# Binder edits against replication factor A protein 3

A phenylalanine near the target's C-terminus lay at the heart of this site, touched by two of the binder's helices. The target was replication factor A protein 3 from Xylariales, and the design was an 89-residue minibinder.

Target sequence: MEAVSTPRISANMLDSYVGQNVIIVGKVMQLRGESALLDASGQVNAILNRESHLMAGNGAQIIGRVNPDLSVKVYNALDLGSNVDFQIAQSVVEITQQYRDLFVYDNAGGMN

Starting binder: SLDDLSPEELREKIKEELKKIEQAFKDYEKEMGEPDEVLKKKFKEFMKVLEELGKKVKDKHLIVFYHLVESIYKQLKATLDAKVEAKRQ

All structures and outcomes were computed by comparing predicted interfaces, and none was measured.

Binder helix 2 lay along the target's Ile88, Ile95, Tyr99 and Leu102. Helix 3 ran from the target's Asn83 and Leu80 past Arg8 to Phe103 and Tyr105. Each mutant was made by editing the baseline, the best binder so far.

## Mutant 1

With glutamate 45 to methionine, phenylalanine 46 to leucine and histidine 61 to leucine, binding was predicted to be far looser than the baseline's. Phe46 had rested against the target's Ile95, Tyr99, Leu102 and Phe103, Glu45 had touched Tyr99, and His61 had hydrogen-bonded to the target's Asn83 backbone. The mutant could not be placed reliably, so its contacts were unknown. Leucine may have been too small to replace the phenyl ring, but no edit was isolated.

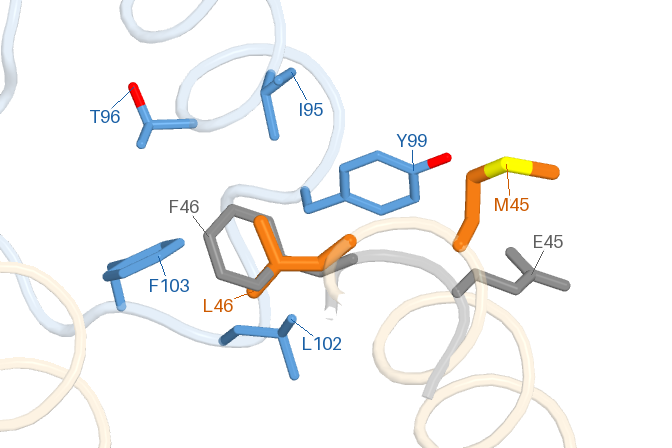
Phenylalanine 46 to leucine and glutamate 45 to methionine, with old side chains gray, new ones orange, and target Ile95, Tyr99, Leu102 and Phe103 blue. The close-ups each come from a single predicted structure, whose polar contacts are dashed; the description keeps to bonds found in a majority of the models.

## Mutant 2

After leucine 53 to alanine, glutamine 75 to glutamate and threonine 79 to valine, modelled binding deteriorated sharply. Ala53 no longer reached the target's Ile88 and Ser91. Glu75 formed a salt bridge with target Arg8 but lost glutamine's hydrogen bond to the Thr6 backbone. Val79 kept threonine's packing but, lacking a hydroxyl, lost the bonds to target Ser5 and the backbone of Phe103 and Val104.

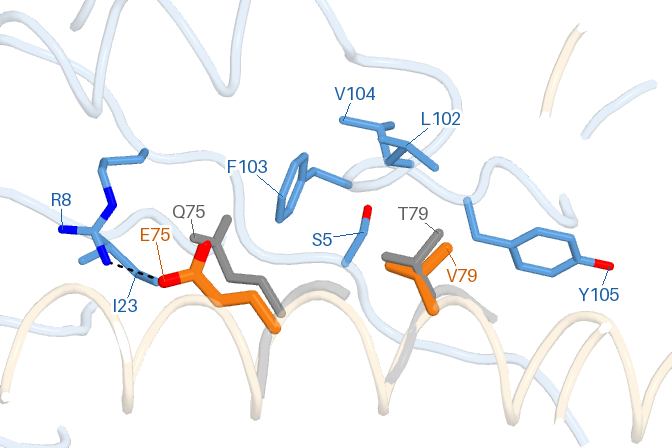
Threonine 79 to valine and glutamine 75 to glutamate, with target Ser5, Arg8 and Phe103.

## Mutant 3

With threonine 79 to tryptophan, aspartate 81 to isoleucine and alanine 86 to lysine, predicted engagement faded badly. Trp79 touched the target's Asp101, Leu102 and Val104 but made none of threonine's hydrogen bonds, and both it and binder Lys83 lost target Tyr105. Ile81 and Lys86 made no lasting contact, so the bulky indole seemed the likeliest cause.

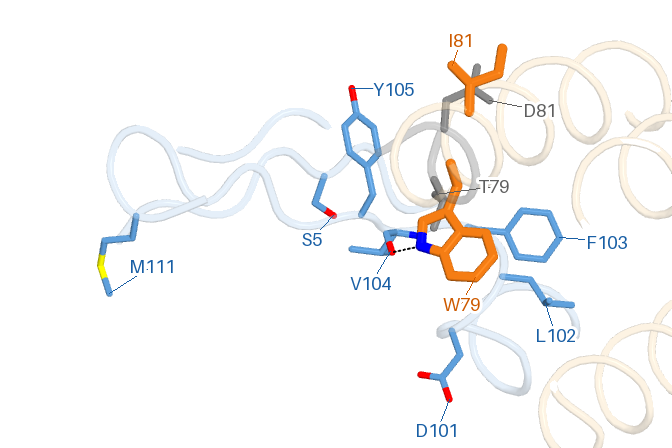
Threonine 79 to tryptophan and aspartate 81 to isoleucine, with target Asp101 through Tyr105.

## Mutant 4

Set against the baseline, lysine 60 to tyrosine with threonine 79 to isoleucine gave inferior computed binding. Position 60 only grazed target Asn83 with either side chain. Ile79 packed against the target's Val4, Phe103 and Tyr105 without hydrogen bonding, suggesting that nonpolar surface could not stand in for the hydroxyl.

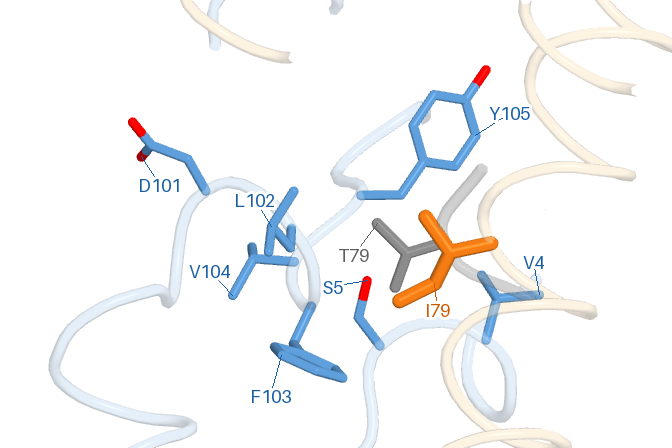
Threonine 79 to isoleucine, with target Val4, Phe103 and Tyr105.

## Mutant 5

Valine 64 to isoleucine with leucine 76 to alanine was predicted to bind more loosely than the baseline. Ile64 still met the target's Leu80 and Val84, and Ala76 still met Phe103, while target Ile88 traded binder Leu53 for Leu68. Alanine may have covered less of the phenyl ring, but the contacts gave no clear explanation.

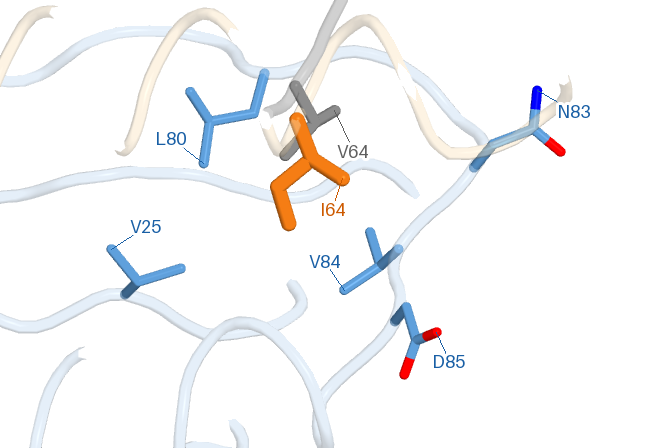
Valine 64 to isoleucine, with target Leu80 and Val84.

## Mutant 6

For valine 64 to tyrosine, glutamine 75 to glutamate and threonine 79 to phenylalanine, predicted binding deteriorated. Tyr64 reached further, adding the target's Ile88 and Ala89, but binder His67 lost target Leu78 and Leu80. Glu75 paired with target Arg8, yet neither it nor Phe79 bonded to the target's backbone. The larger rings apparently did not repay those losses.

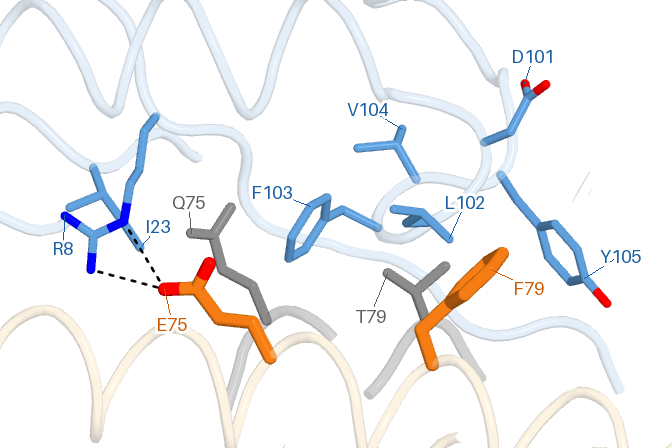
Threonine 79 to phenylalanine and glutamine 75 to glutamate, with target Arg8, Phe103 and Tyr105.

## Mutant 7

With histidine 61 to lysine, glutamine 75 to aspartate and threonine 79 to valine, modelled engagement fell steeply. Lys61 found a backbone hydrogen bond at target Val84, and Asp75 a salt bridge with target Arg8. The backbone bonds from positions 75 and 79 vanished again, however, and charge pairing seemed a poor substitute for them.

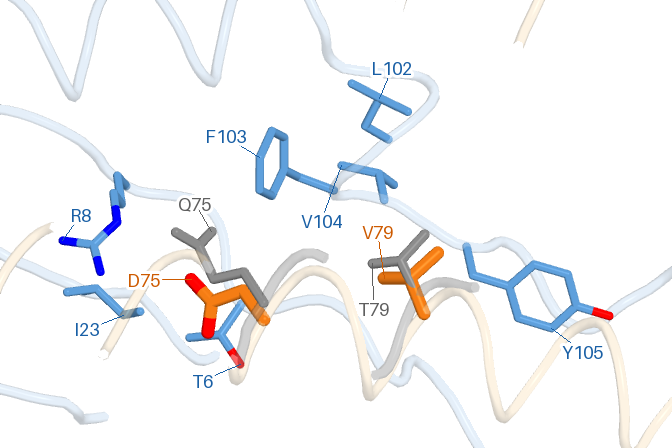
Threonine 79 to valine and glutamine 75 to aspartate, with target Thr6, Arg8 and Phe103.

## Mutant 8

Valine 49 to alanine, lysine 58 to glutamate and glutamine 75 to asparagine gave computed binding indistinguishable from the baseline's, and the edits were not kept. Ala49 still touched target Ile95, and position 58 stayed off the interface. Asn75 lost the bond to target Arg8 but kept the one to the Thr6 backbone. An amide can donate a hydrogen bond where a carboxylate cannot, which may explain the tolerance.

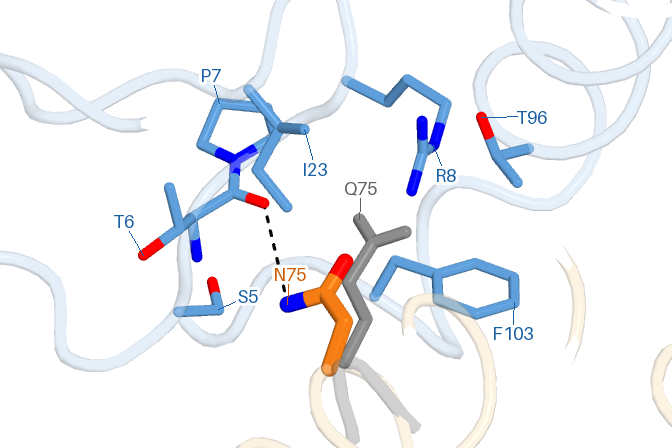
Glutamine 75 to asparagine, with target Thr6, Arg8 and Phe103.

## Mutant 9

Isoleucine 72 to methionine with leucine 76 to isoleucine was predicted to bind on par with the baseline, which stayed in place. Met72 added target Thr96 to its contacts with Val92 and Phe103, and Ile76 added target Leu102. This patch seemed to accept different hydrophobic shapes without rewarding the extra reach.

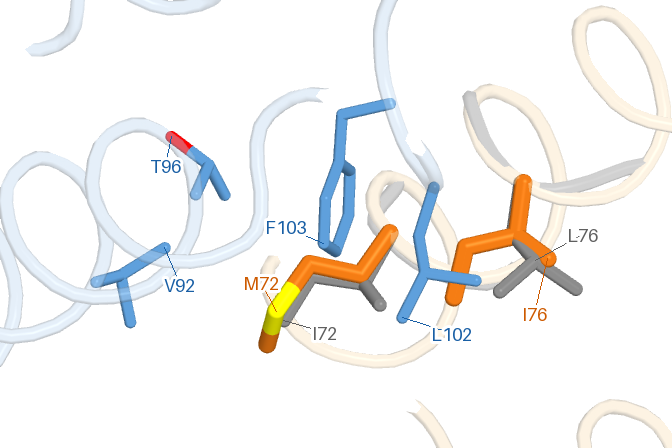
Isoleucine 72 to methionine and leucine 76 to isoleucine, with target Val92, Thr96, Leu102 and Phe103.

## Mutant 10

After lysine 42 to glutamate and leucine 53 to proline, expected binding deteriorated greatly. Lys42's salt bridge with target Asp101 gave way to two neighboring negative charges. Pro53 lost the target's Ile88 and Ser91 and, having no backbone amide hydrogen, may also have distorted helix 2. Either edit could have been costly.

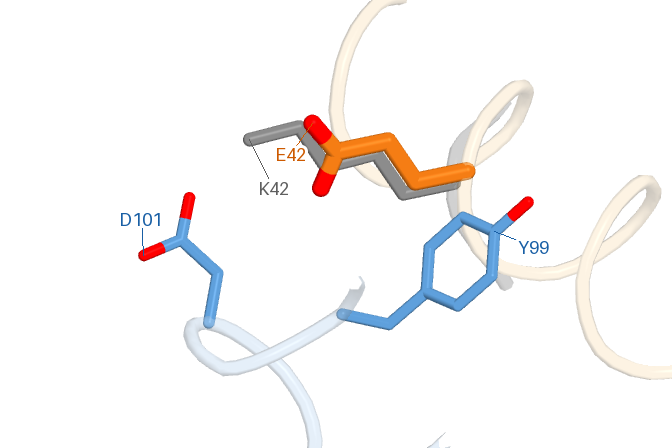
Lysine 42 to glutamate, with target Tyr99 and Asp101.

## Mutant 11

With histidine 61 to tyrosine, histidine 67 to isoleucine and alanine 82 to leucine, predicted engagement intensified, and all three edits entered the baseline. Tyr61 gave up a backbone hydrogen bond but lay across the target's Asn83, Val84 and Asp85. Ile67 kept target Leu80 and lost Leu78, while Leu82 kept target Tyr105 and exchanged Val4 for Met1. Binder Lys83 gained a bond to the target's Asp101 backbone as Thr79 lost its bond to Val104. Better packing at both ends of the interface was plausible, but the credit could not be divided.

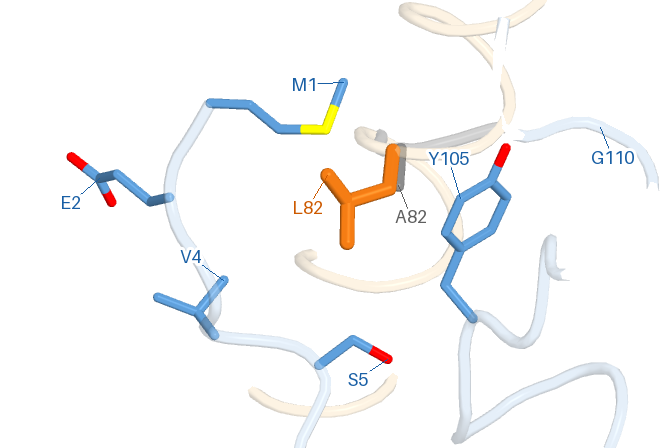
Alanine 82 to leucine, with target Met1, Val4 and Tyr105.

## Mutant 12

Set against the new baseline, leucine 53 to alanine, tyrosine 61 to lysine and leucine 82 to lysine gave far inferior modelled binding. Ala53 lost target Ile88 and Ser91, Lys61 lost target Val84, and Lys82 lost target Met1. Thinner hydrophobic packing probably outweighed a new hydrogen bond between binder Glu45 and target Tyr99.

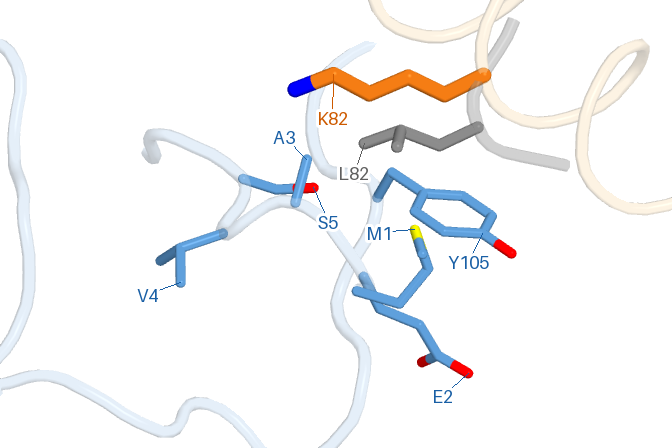
Leucine 82 to lysine, with target Met1 and Tyr105.

## Mutant 13

Tyrosine 61 to glutamate with phenylalanine 65 to tyrosine was predicted to bind far more loosely. Glu61 put a negative charge beside target Asp85, and Tyr65 only brushed target Ile88, against which phenylalanine had packed. Both charge repulsion and a hydroxyl at a nonpolar contact may have contributed.

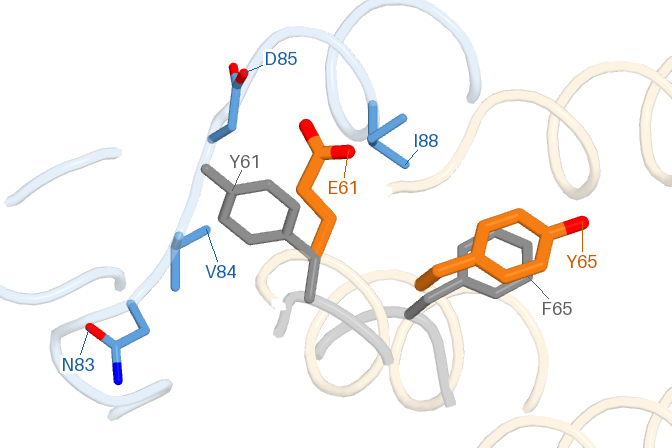
Tyrosine 61 to glutamate and phenylalanine 65 to tyrosine, with target Asp85 and Ile88.

## Mutant 14

For glutamate 45 to aspartate and lysine 60 to aspartate, computed binding persisted essentially unchanged, and neither edit was kept. Asp45 still leaned on target Tyr99, and Asp60 skimmed target Asn83 as lysine had. Reversing a charge seemed to cost little where it had no charged partner on the target.

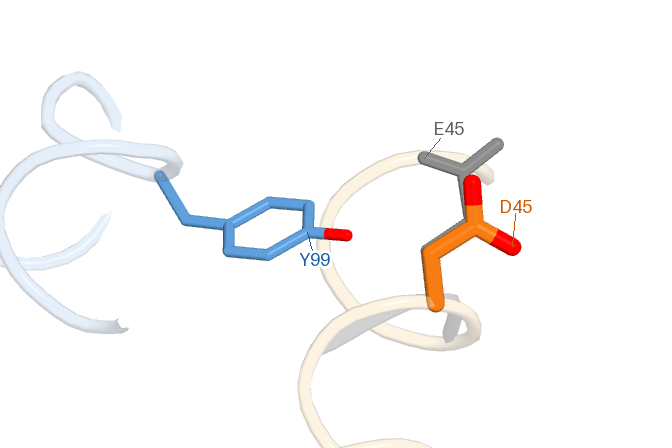
Glutamate 45 to aspartate, with target Tyr99.

## Mutant 15

With leucine 50 to glutamine, phenylalanine 65 to isoleucine and leucine 82 to proline, predicted engagement faded severely. Leu50 had touched target Ile95, Phe65 target Ile88, and Leu82 target Met1 and Tyr105. No trustworthy arrangement of the complex emerged, so a helix disturbed by proline or a polar group in a hydrophobic patch remained conjecture.

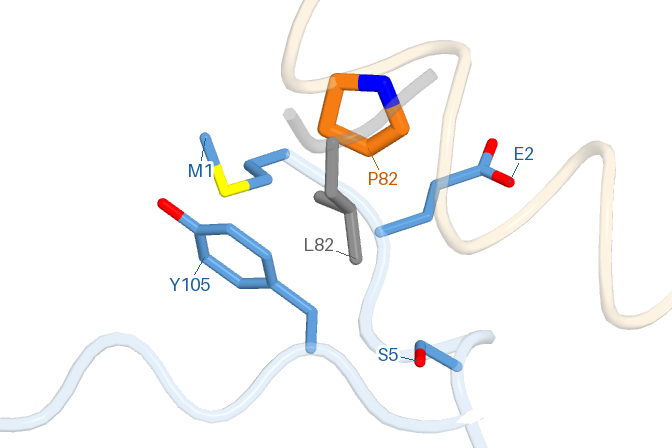
Leucine 82 to proline, overlaid on the baseline's pose, with target Met1 and Tyr105.

## Mutant 16

Compared with the baseline, leucine 53 to glutamine with phenylalanine 65 to tryptophan showed about equal modelled binding and was not carried forward. Gln53 retained only glancing contact with the target's Ile88 and Ser91, while Trp65 held target Ile88 and added Val92. The larger ring may have offset the lost leucine packing.

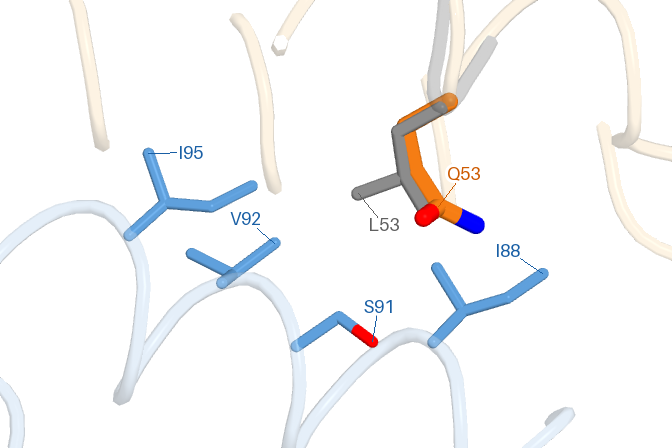
Leucine 53 to glutamine, with target Ile88 and Ser91.

## Mutant 17

Glutamate 37 to leucine with leucine 82 to alanine was predicted to bind on par with the baseline, which was retained. Position 37 had no stable contact either way. Ala82 lost target Met1 but kept Tyr105, and binder Thr79 regained its bond to the target's Val104 backbone. This reversion suggested that mutant 11 owed more to position 61 or 67 than to 82.

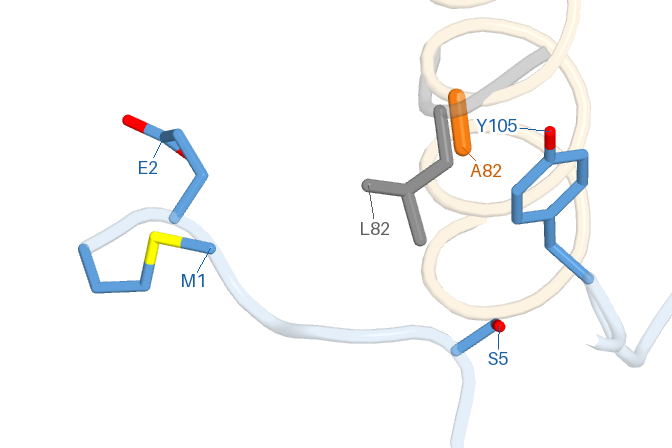
Leucine 82 to alanine, with target Met1 and Tyr105.

## Mutant 18

After isoleucine 63 to alanine and isoleucine 72 to valine, predicted binding improved, and both edits joined the baseline. Position 63 made no lasting target contact before or after, and Val72 kept target Phe103 while losing Val92. Elsewhere, binder Lys60 settled against target Asn83, and Lys42 left target Tyr99. These contacts did not explain the gain, though smaller side chains may have let the helices seat differently.

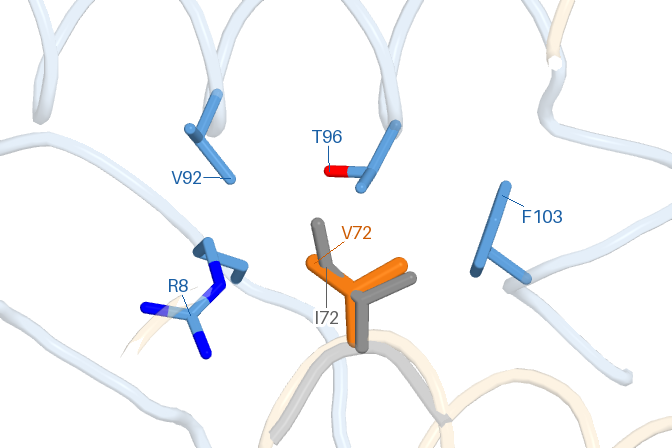
Isoleucine 72 to valine, with target Val92 and Phe103.

## Mutant 19

With tyrosine 61 to lysine and leucine 82 to lysine, modelled engagement faded. Lys61 touched the same target residues as tyrosine, though without a flat ring to lay on them. Leu82 in this baseline had covered the target's Ala3, Val4, Ser5 and Tyr105, whereas Lys82 kept only Tyr105. Since alanine had been tolerated there, the added charges or the missing ring seemed likelier causes than lost packing at 82.

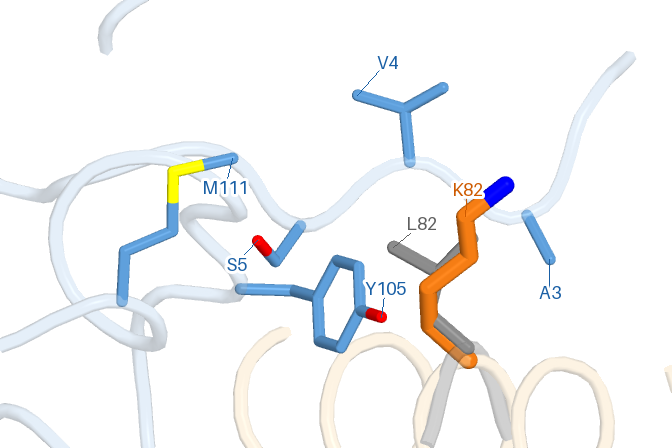
Leucine 82 to lysine, with target Ala3, Val4, Ser5 and Tyr105.

## The final design

Mutant 18 was the best overall, with predicted binding far better than the start's. It carried histidine 61 to tyrosine, isoleucine 63 to alanine, histidine 67 to isoleucine, isoleucine 72 to valine and alanine 82 to leucine.

Final binder: SLDDLSPEELREKIKEELKKIEQAFKDYEKEMGEPDEVLKKKFKEFMKVLEELGKKVKDKYLAVFYILVESVYKQLKATLDLKVEAKRQ

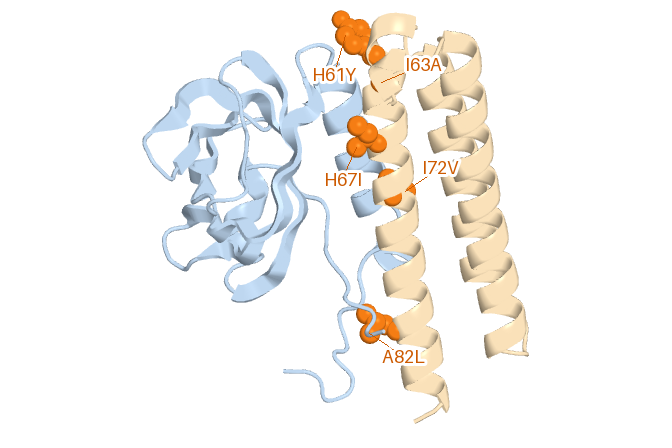
The final complex, with the target pale blue, the binder pale orange and the side chains that differ from the start as orange spheres.

## What this target wanted

The predictions favored a hydrophobic face with a few well-placed polar groups. Binder Phe46, Leu53, Phe65 and Leu76 covered the target's surface from Ile88 to Phe103. Thr79 and an amide at 75 hydrogen-bonded to the target's backbone, and Lys42 paired with target Asp101. The gains came with Tyr61 and Ile67 in one group of edits, and the smaller Ala63 and Val72 in another. Position 82 accepted leucine or alanine.

The predictions disfavored every mutant that replaced Thr79, as well as those with acidic side chains at 42, 61 or 75, lysine at 61 or 82, alanine at 53, or proline within a helix. Because edits always came in groups, each preference remained an inference. Overall, the predictions favored keeping the backbone hydrogen bonds, covering the nonpolar surface, and holding negative charges away from the target's Asp85 and Asp101.